Q: A lone tyrosine sits among the strands and helices of this site on a plasmid-related protein from Pseudomonadota. What can mutations in a 92-residue minibinder teach about binding there?

The target is: MHGLRRPLRILVGLPQLAELLHHSPDGLRVALRTSQPYALQIRQARVKIGRRVYFRTADIASYLSQAAA

The starting binder is: GEEEEEIIVMKNISIKEVKEVRKKYGKILKEAAKEILKKNKDPTQEDVVKAAKKILKKLIKKNGKISSKSRKKLYYLIIFNLVIYIEKIKKQ

The predicted pose of the binder on its target:
Amino acid sequence: MHGLRRPLRILVGLPQLAELLHHSPDGLRVALRTSQPYALQIRQARVKIGRRVYFRTADIASYLSQAAA
Amino acid sequence: GEEEEEIIVMKNISIKEVKEVRKKYGKILKEAAKEILKKNKDPTQEDVVKAAKKILKKLIKKNGKISSKSRKKLYYLIIFNLVIYIEKIKKQ
């Protein structure tokens, strides 16, 4: 399954991602530590820049397109 | 091309704003995503940015002048929504 061929360098923060997934920021942090398939996929989108954690928008959009829900 | 070294970090936007832009301009965004995919089945960041700037220019013409800060925010909201539509269409 191919999303965009090269990862887009467009990022979204953890609070924004949590809102999109209907989680609190802390709730999302907890969920992402699980072994659930969606957690694995979202962790693959994660990019750490200094002390801040971001997520590649293209990878999140791919996840959301798959979930369609 | 060759100047794609920058990382675009969408700060000072909310998912509420992303959804509002999608609700308001979804038809334009969806059609632009379709055109991007027609030209290249594996679009790059440059393809998305180029389309977003074009849409932004059209919206500013339609809706009048906006501040530099609001323009940058709208640009990011367009980009985020274009990526969403591209991924949705690719799944079809």
């Amino acid at each position: 399954m191919h999303g965009l061929r090269r990862p887009l360098r467009i990022l979204v923060g953890l609070p924004q991602l949590a809102e999109l997934l209907h989680h609190s920021p802390d709730g999302l942090r907890v969920a992402l530590r699980t072994s659930q398939p969606y957690a694995l996929q979202i962790r693959q989108a994660r990019v750490k820049i200094g002390r801040r954690v971001y997520f590649r928008t293209a990878d999140i959009a791919s996840y959301l397109s798959q979930a369609a829900a | 091309g060759e100047e794609e070294e920058e990382i675009i970090v969408m700060k000072n936007i909310s998912i509420k704003e992303v959804k509002e832009v999608r609700k308001k301009y979804g038809k334009i965004l969806k059609e632009a995503a379709k055109e991007i995919l027609k030209k290249n089945k594996d679009p790059t960041q440059e393809d998305v940015v180029k389309a977003a700037k074009k849409i932004l220019k059209k919206l500013i013409k339609k809706n009048g002048k906006i501040s530099s800060k609001s323009r940058k925010k709208l640009y990011y909201l367009i980009i985020f929504n274009l990526v969403i539509y591209i991924e949705k269409i690719k799944k079809q």

A: They can suggest which side chains suit it, though every structure and binding outcome here is computed, not measured. The starting binder has no reliably predicted position on the target.

Q: Round 1 combines M10E in a binder loop, Q45V in helix 2 and E87I in helix 3. What happens?

A: The variant ranks lower than the start, which remains the running best. Neither docks convincingly, so contacts cannot explain the difference.

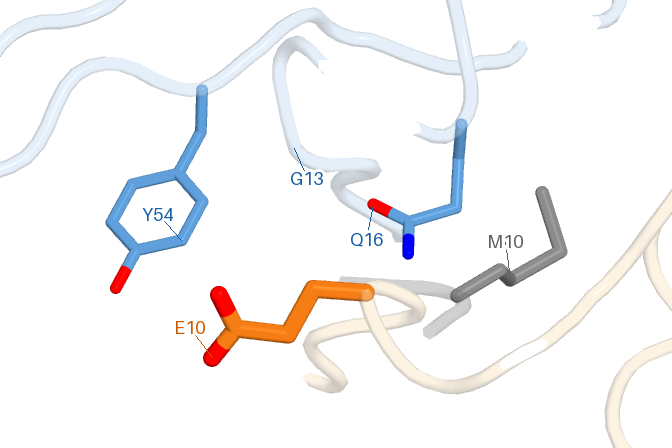
M10E near target G13, Q16 and Y54, with the designs superposed, the old side chain gray, the new one orange and target residues blue. Only one of the repeated predictions is pictured each time, with dashes for its possible hydrogen bonds; the text counts only contacts that most of the models share.

Q: Round 2 tries I8Y, in the binder's strand.

A: Predicted binding is weaker. A large, polar-tipped ring replaces a compact hydrophobic side chain, but with placement still uncertain, the cause is unclear.

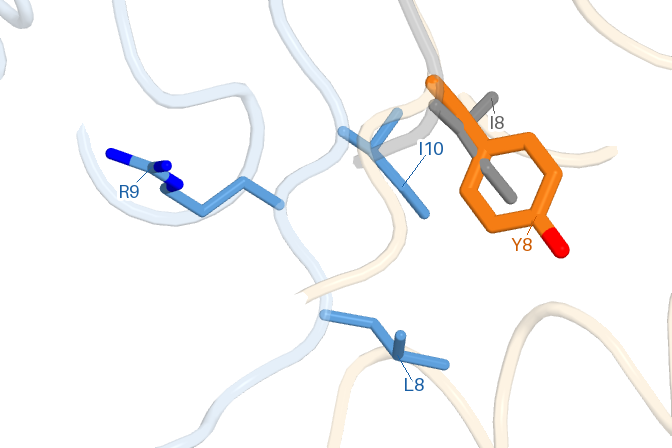
I8Y beside target L8, R9 and I10.

Q: What about F80L, in helix 3, for round 3?

A: Predicted affinity falls, and the start is kept. Leucine offers less hydrophobic surface than phenylalanine, which may matter, although there is again no dependable pose.

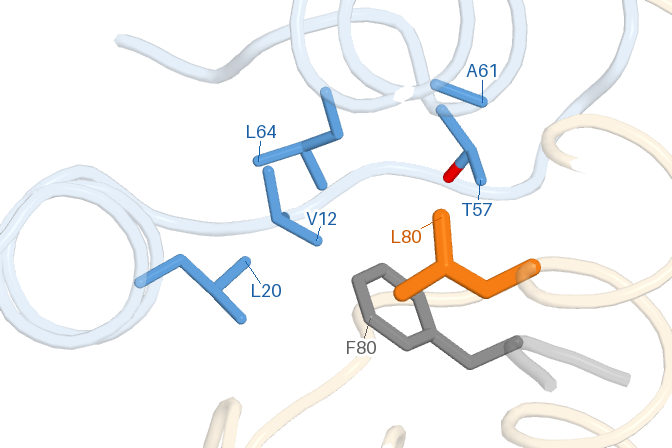
F80L among target V12, L20, T57, A61 and L64.

Q: Round 4 brings E4R in a loop, I15R in helix 1 and E87A in helix 3.

A: Predicted binding is stronger, and all three mutations are carried into a new running best. A credible pose emerges. Binder R15 lies against target L20 and H22, A87 meets target S62, and R4 finds no consistent partner. Arginine's long stem can cover a leucine while its charge stays wet, but no single mutation can be credited.

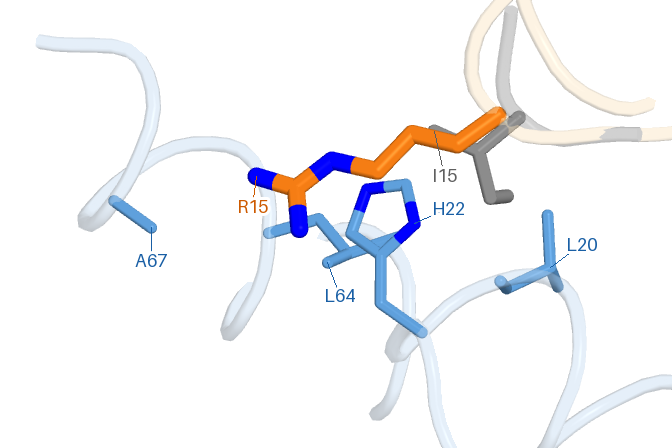
I15R near target L20, H22, L64 and A67, with the designs superposed.

Q: Round 5 puts I28E into helix 1.

A: Predicted affinity is about level, so the running best stands. Neither side chain engages the target. Elsewhere, binder Q45, A87 and K91 lose contact with target R9, S62 and Q66, respectively, at no evident cost.

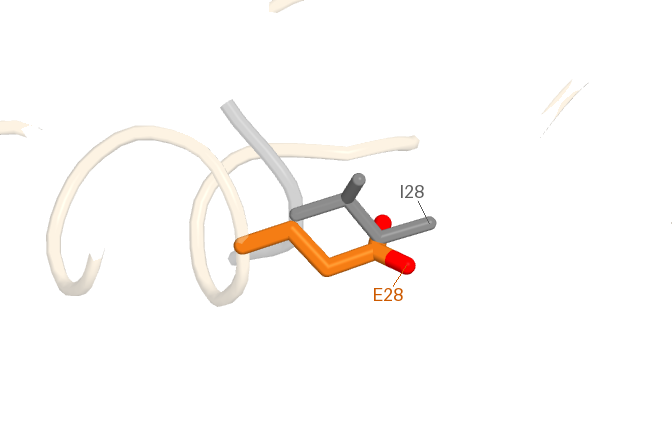
I28E, with no target residue close enough to draw.

Q: How does the loop mutation E5D fare in round 6?

A: It ranks about the same and is not kept. The glutamate only grazes target R6, whereas the shorter aspartate rests against it and forms a salt bridge. Binder E6 gains a backbone hydrogen bond with target R9, and E46 a salt bridge with target R5. Exposed charge pairs may earn little because water competes for them.

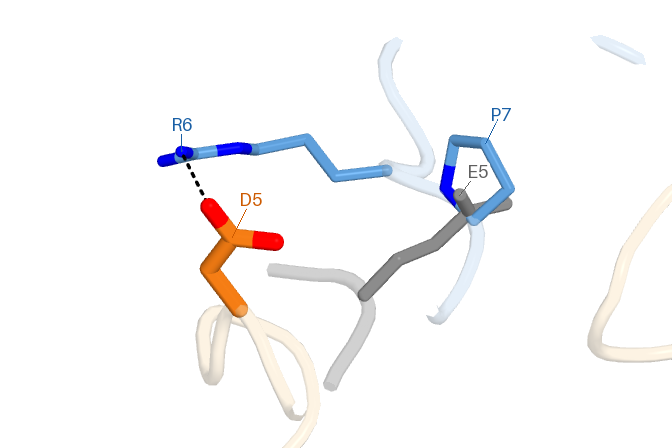
E5D beside target R6 and P7, with the designs superposed.

Q: Round 7 pairs I7L in the strand with I84L and A87F in helix 3.

A: Predicted binding is essentially unchanged. Binder L7 touches target R9, L11 and I49, as isoleucine does. L84 keeps target A61 and adds S65, F87 stays on target S62, and K91 leaves target Q66. These hydrophobic swaps appear tolerated together, but are not adopted.

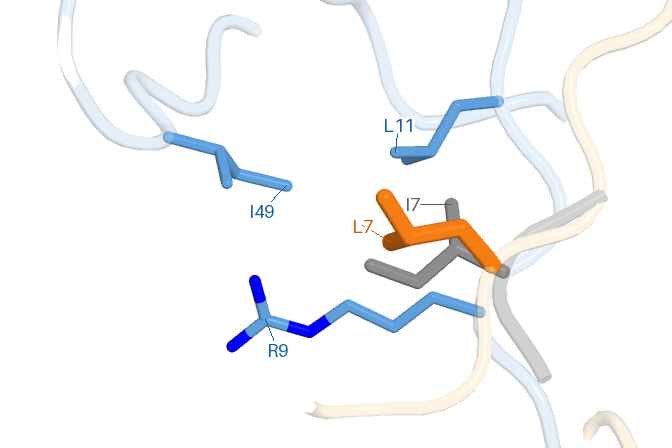
I7L against target R9, L11 and I49.

Q: And I8E, in the strand, for round 8?

A: Predicted affinity falls sharply. In the running best, binder I8 makes backbone hydrogen bonds with target R9 and L11, pairing the strands, while its side chain leans on target I10. With glutamate, no reliable pose remains. A charge probably sits badly beside that hydrophobic residue, and the earlier tyrosine result also fits a preference for a compact, nonpolar side chain.

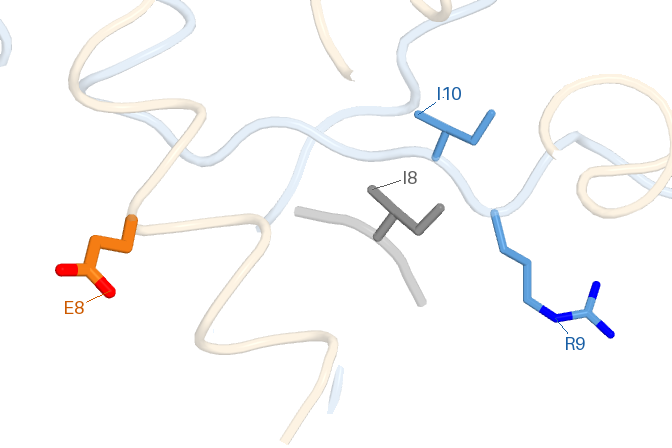
I8E near target R9 and I10, with the designs superposed.

Q: Round 9 combines the loop mutation I13N with K90Y and K91S in helix 3.

A: This design ranks lower, and its docking becomes uncertain. Beforehand, binder I13 rests against target Q16 and hydrogen-bonds to it through the backbone, K91 touches target Q66, and K90 has no regular partner. Since the K91 contact disappears harmlessly in other rounds, I13N is a plausible cause, though it is not isolated.

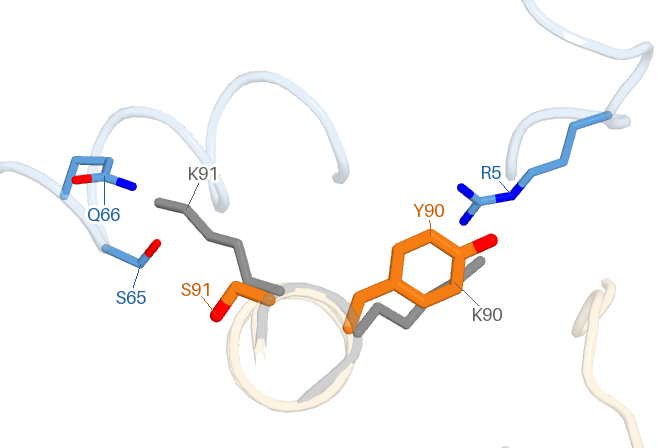
K90Y and K91S near target R5, S65 and Q66, with the designs superposed.

Q: Round 10 makes just A87V, in helix 3.

A: There is no real change in predicted affinity. Valine meets target S62 just as alanine does, and its extra bulk finds no new partner.

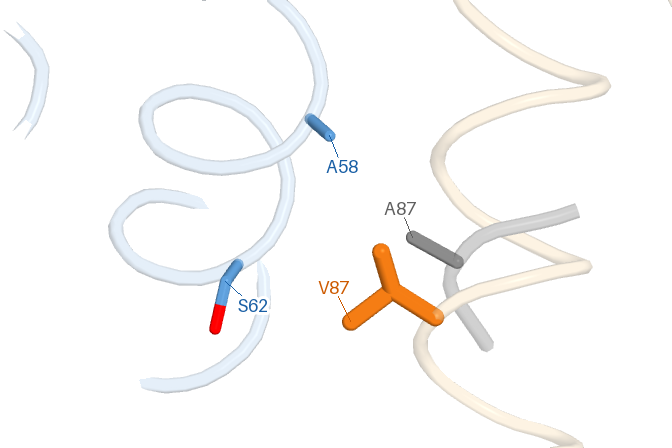
A87V beside target A58 and S62.

Q: What does K11N, in the loop after the strand, do in round 11?

A: The ranking holds roughly steady. Lysine and asparagine both merely brush target Q16, so the charge seems dispensable. Binder A87 and K91 also slip away from target S62 and Q66.

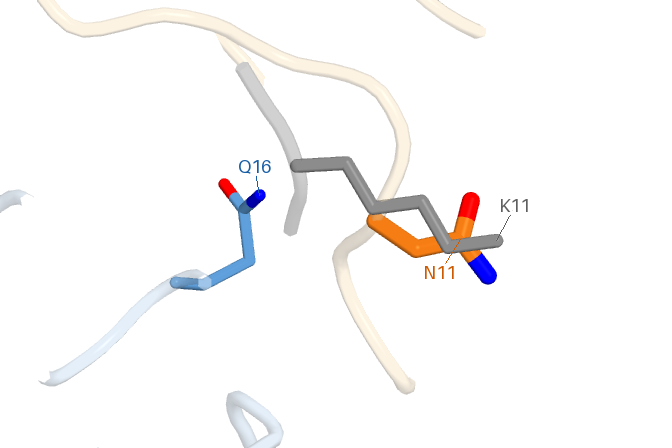
K11N near target Q16.

Q: Round 12 tries R15S in helix 1.

A: Predicted binding stays much the same, and arginine is retained. The short serine only skims target L20 and H22, while binder T44 gains contact with target R6. Arginine's reach therefore seems unnecessary for holding the round 4 gain.

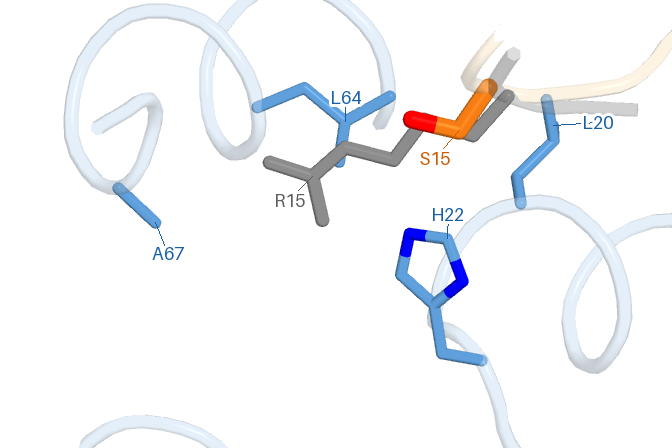
R15S near target L20, H22, L64 and A67.

Q: Round 13 groups E5A and T44S, both in loops, with K91N in helix 3.

A: Predicted affinity hardly moves. Binder position 5 trades a glancing touch on target R6 for contact with P7, position 44 loses its faint contact with target L8, and position 91 shifts from target Q66 to S65. These look like adaptable edges of the interface.

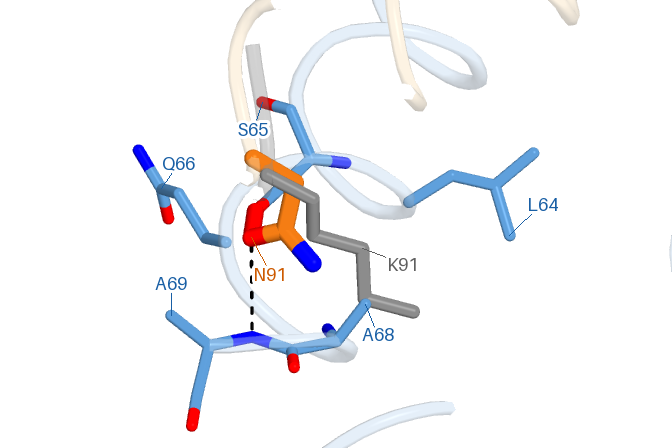
K91N near target L64, S65, Q66, A68 and A69, with the designs superposed.

Q: Round 14 has S14L and D42E in loops, plus I84V in helix 3.

A: Predicted affinity decreases, and the binder can no longer be placed with confidence. In the running best, S14 lies against target E19, I84 touches target A61, and D42 has no lasting contact. Leucine may suit the acidic neighbor poorly, or valine may be too short, but the effects cannot be separated.

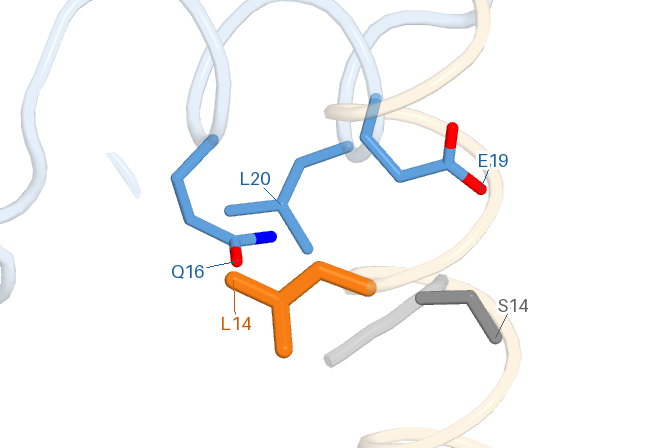
S14L near target Q16, E19 and L20, with the designs superposed.

Q: Round 15 restores the starting residue in helix 3 with A87E.

A: It ranks about level with the running best. Glutamate touches target S62 too, so this position accepts varied chemistry. The round 4 gain apparently does not depend on alanine here.

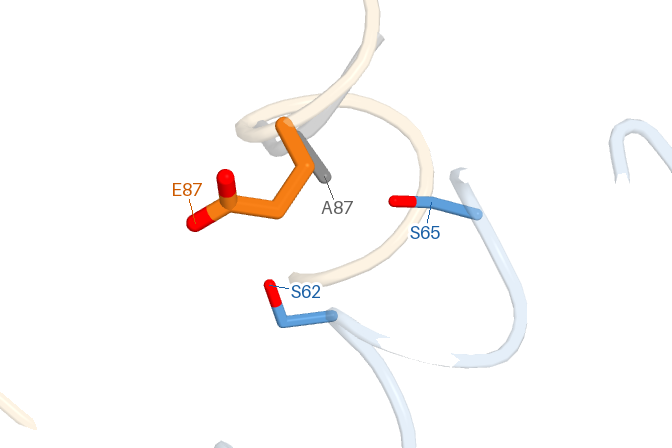
A87E beside target S62 and S65, with the designs superposed.

Q: Round 16 changes E5R in the loop, and E6L and I8P in the strand.

A: Predicted binding is far weaker, with no trustworthy pose. Binder E5 and E6 start with only light contacts to target R6 and R9, while I8 pairs with the target strand. Proline lacks the backbone NH that such pairing uses, making it the likeliest cause. Removing acids and adding arginine near target arginines could also contribute.

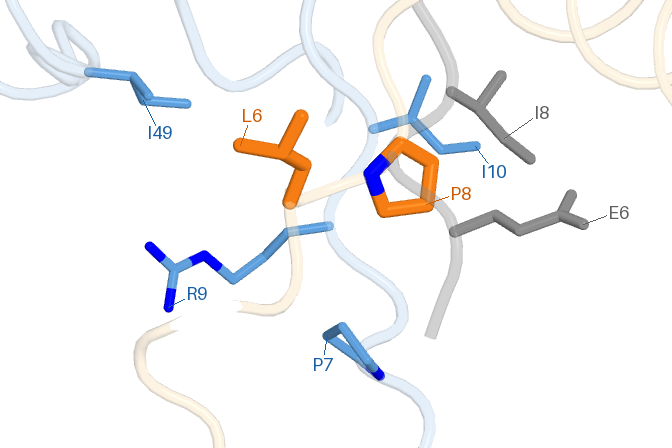
I8P and E6L near target P7, R9, I10 and I49, with the designs superposed.

Q: Round 17 tries V83F in helix 3.

A: Predicted affinity rises greatly, and this becomes the running best. Valine touches target T57, A58 and A61. Phenylalanine keeps T57 and A58, gives up A61 and reaches target I10, so the ring probably fills a hydrophobic gap between the target's helix and strand. Binder E6 and I8 gain contact with target L8, and E6 forms a backbone hydrogen bond with target R9. Binder I7 and M10 lose contact with target L11 and V12, respectively.

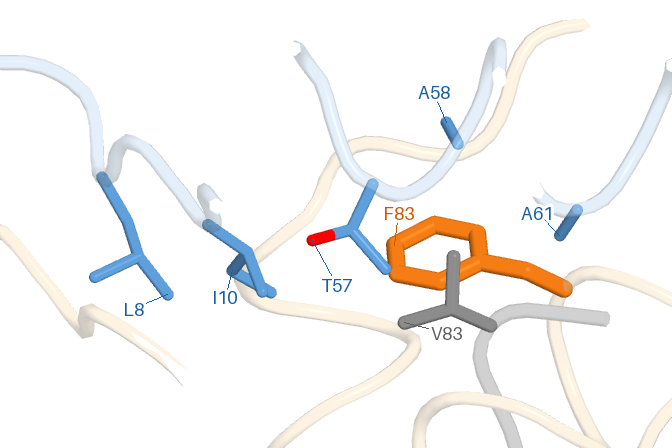
V83F among target L8, I10, T57, A58 and A61.

Q: Which design is best overall?

A: The round 17 design, carrying E4R, I15R, V83F and E87A. It ranks far higher than the start and has a confidently predicted interface.

Its sequence is: GEEREEIIVMKNISRKEVKEVRKKYGKILKEAAKEILKKNKDPTQEDVVKAAKKILKKLIKKNGKISSKSRKKLYYLIIFNLFIYIAKIKKQ

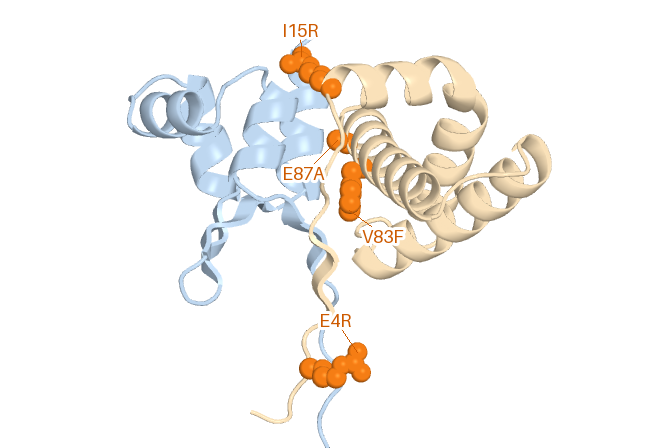
The final complex, with the target pale blue, the binder pale orange and side chains that differ from the start as orange spheres.

Q: So what does this target want from a binder?

A: The predictions favor a paired strand with hydrophobic packing alongside. Binder E6, I8 and M10 hydrogen-bond through their backbones to target R9 and L11, and position 8 does best with compact, nonpolar isoleucine. Target I10 is a hub, surrounded by binder I8, M10, Q45, I79 and F83, while V9 meets the tyrosine, target Y54.

Large aromatic side chains are favored in helix 3. Binder F83 gives the clearest single gain, and F80 covers target L20, T57, I60, A61 and L64. More tentatively, the models support keeping hydrophobic I13 by target L20, small, polar S14 by target E19, and isoleucine or leucine at 84 by target A61 and S65.

At the rim, binder E3 and E5 form salt bridges with target R6 and R9, though positions 5, 11, 15, 87 and 91 all tolerate substitution in the round 4 design. The predictions argue against charge, proline or a bulky ring at binder position 8, and against shrinking F80.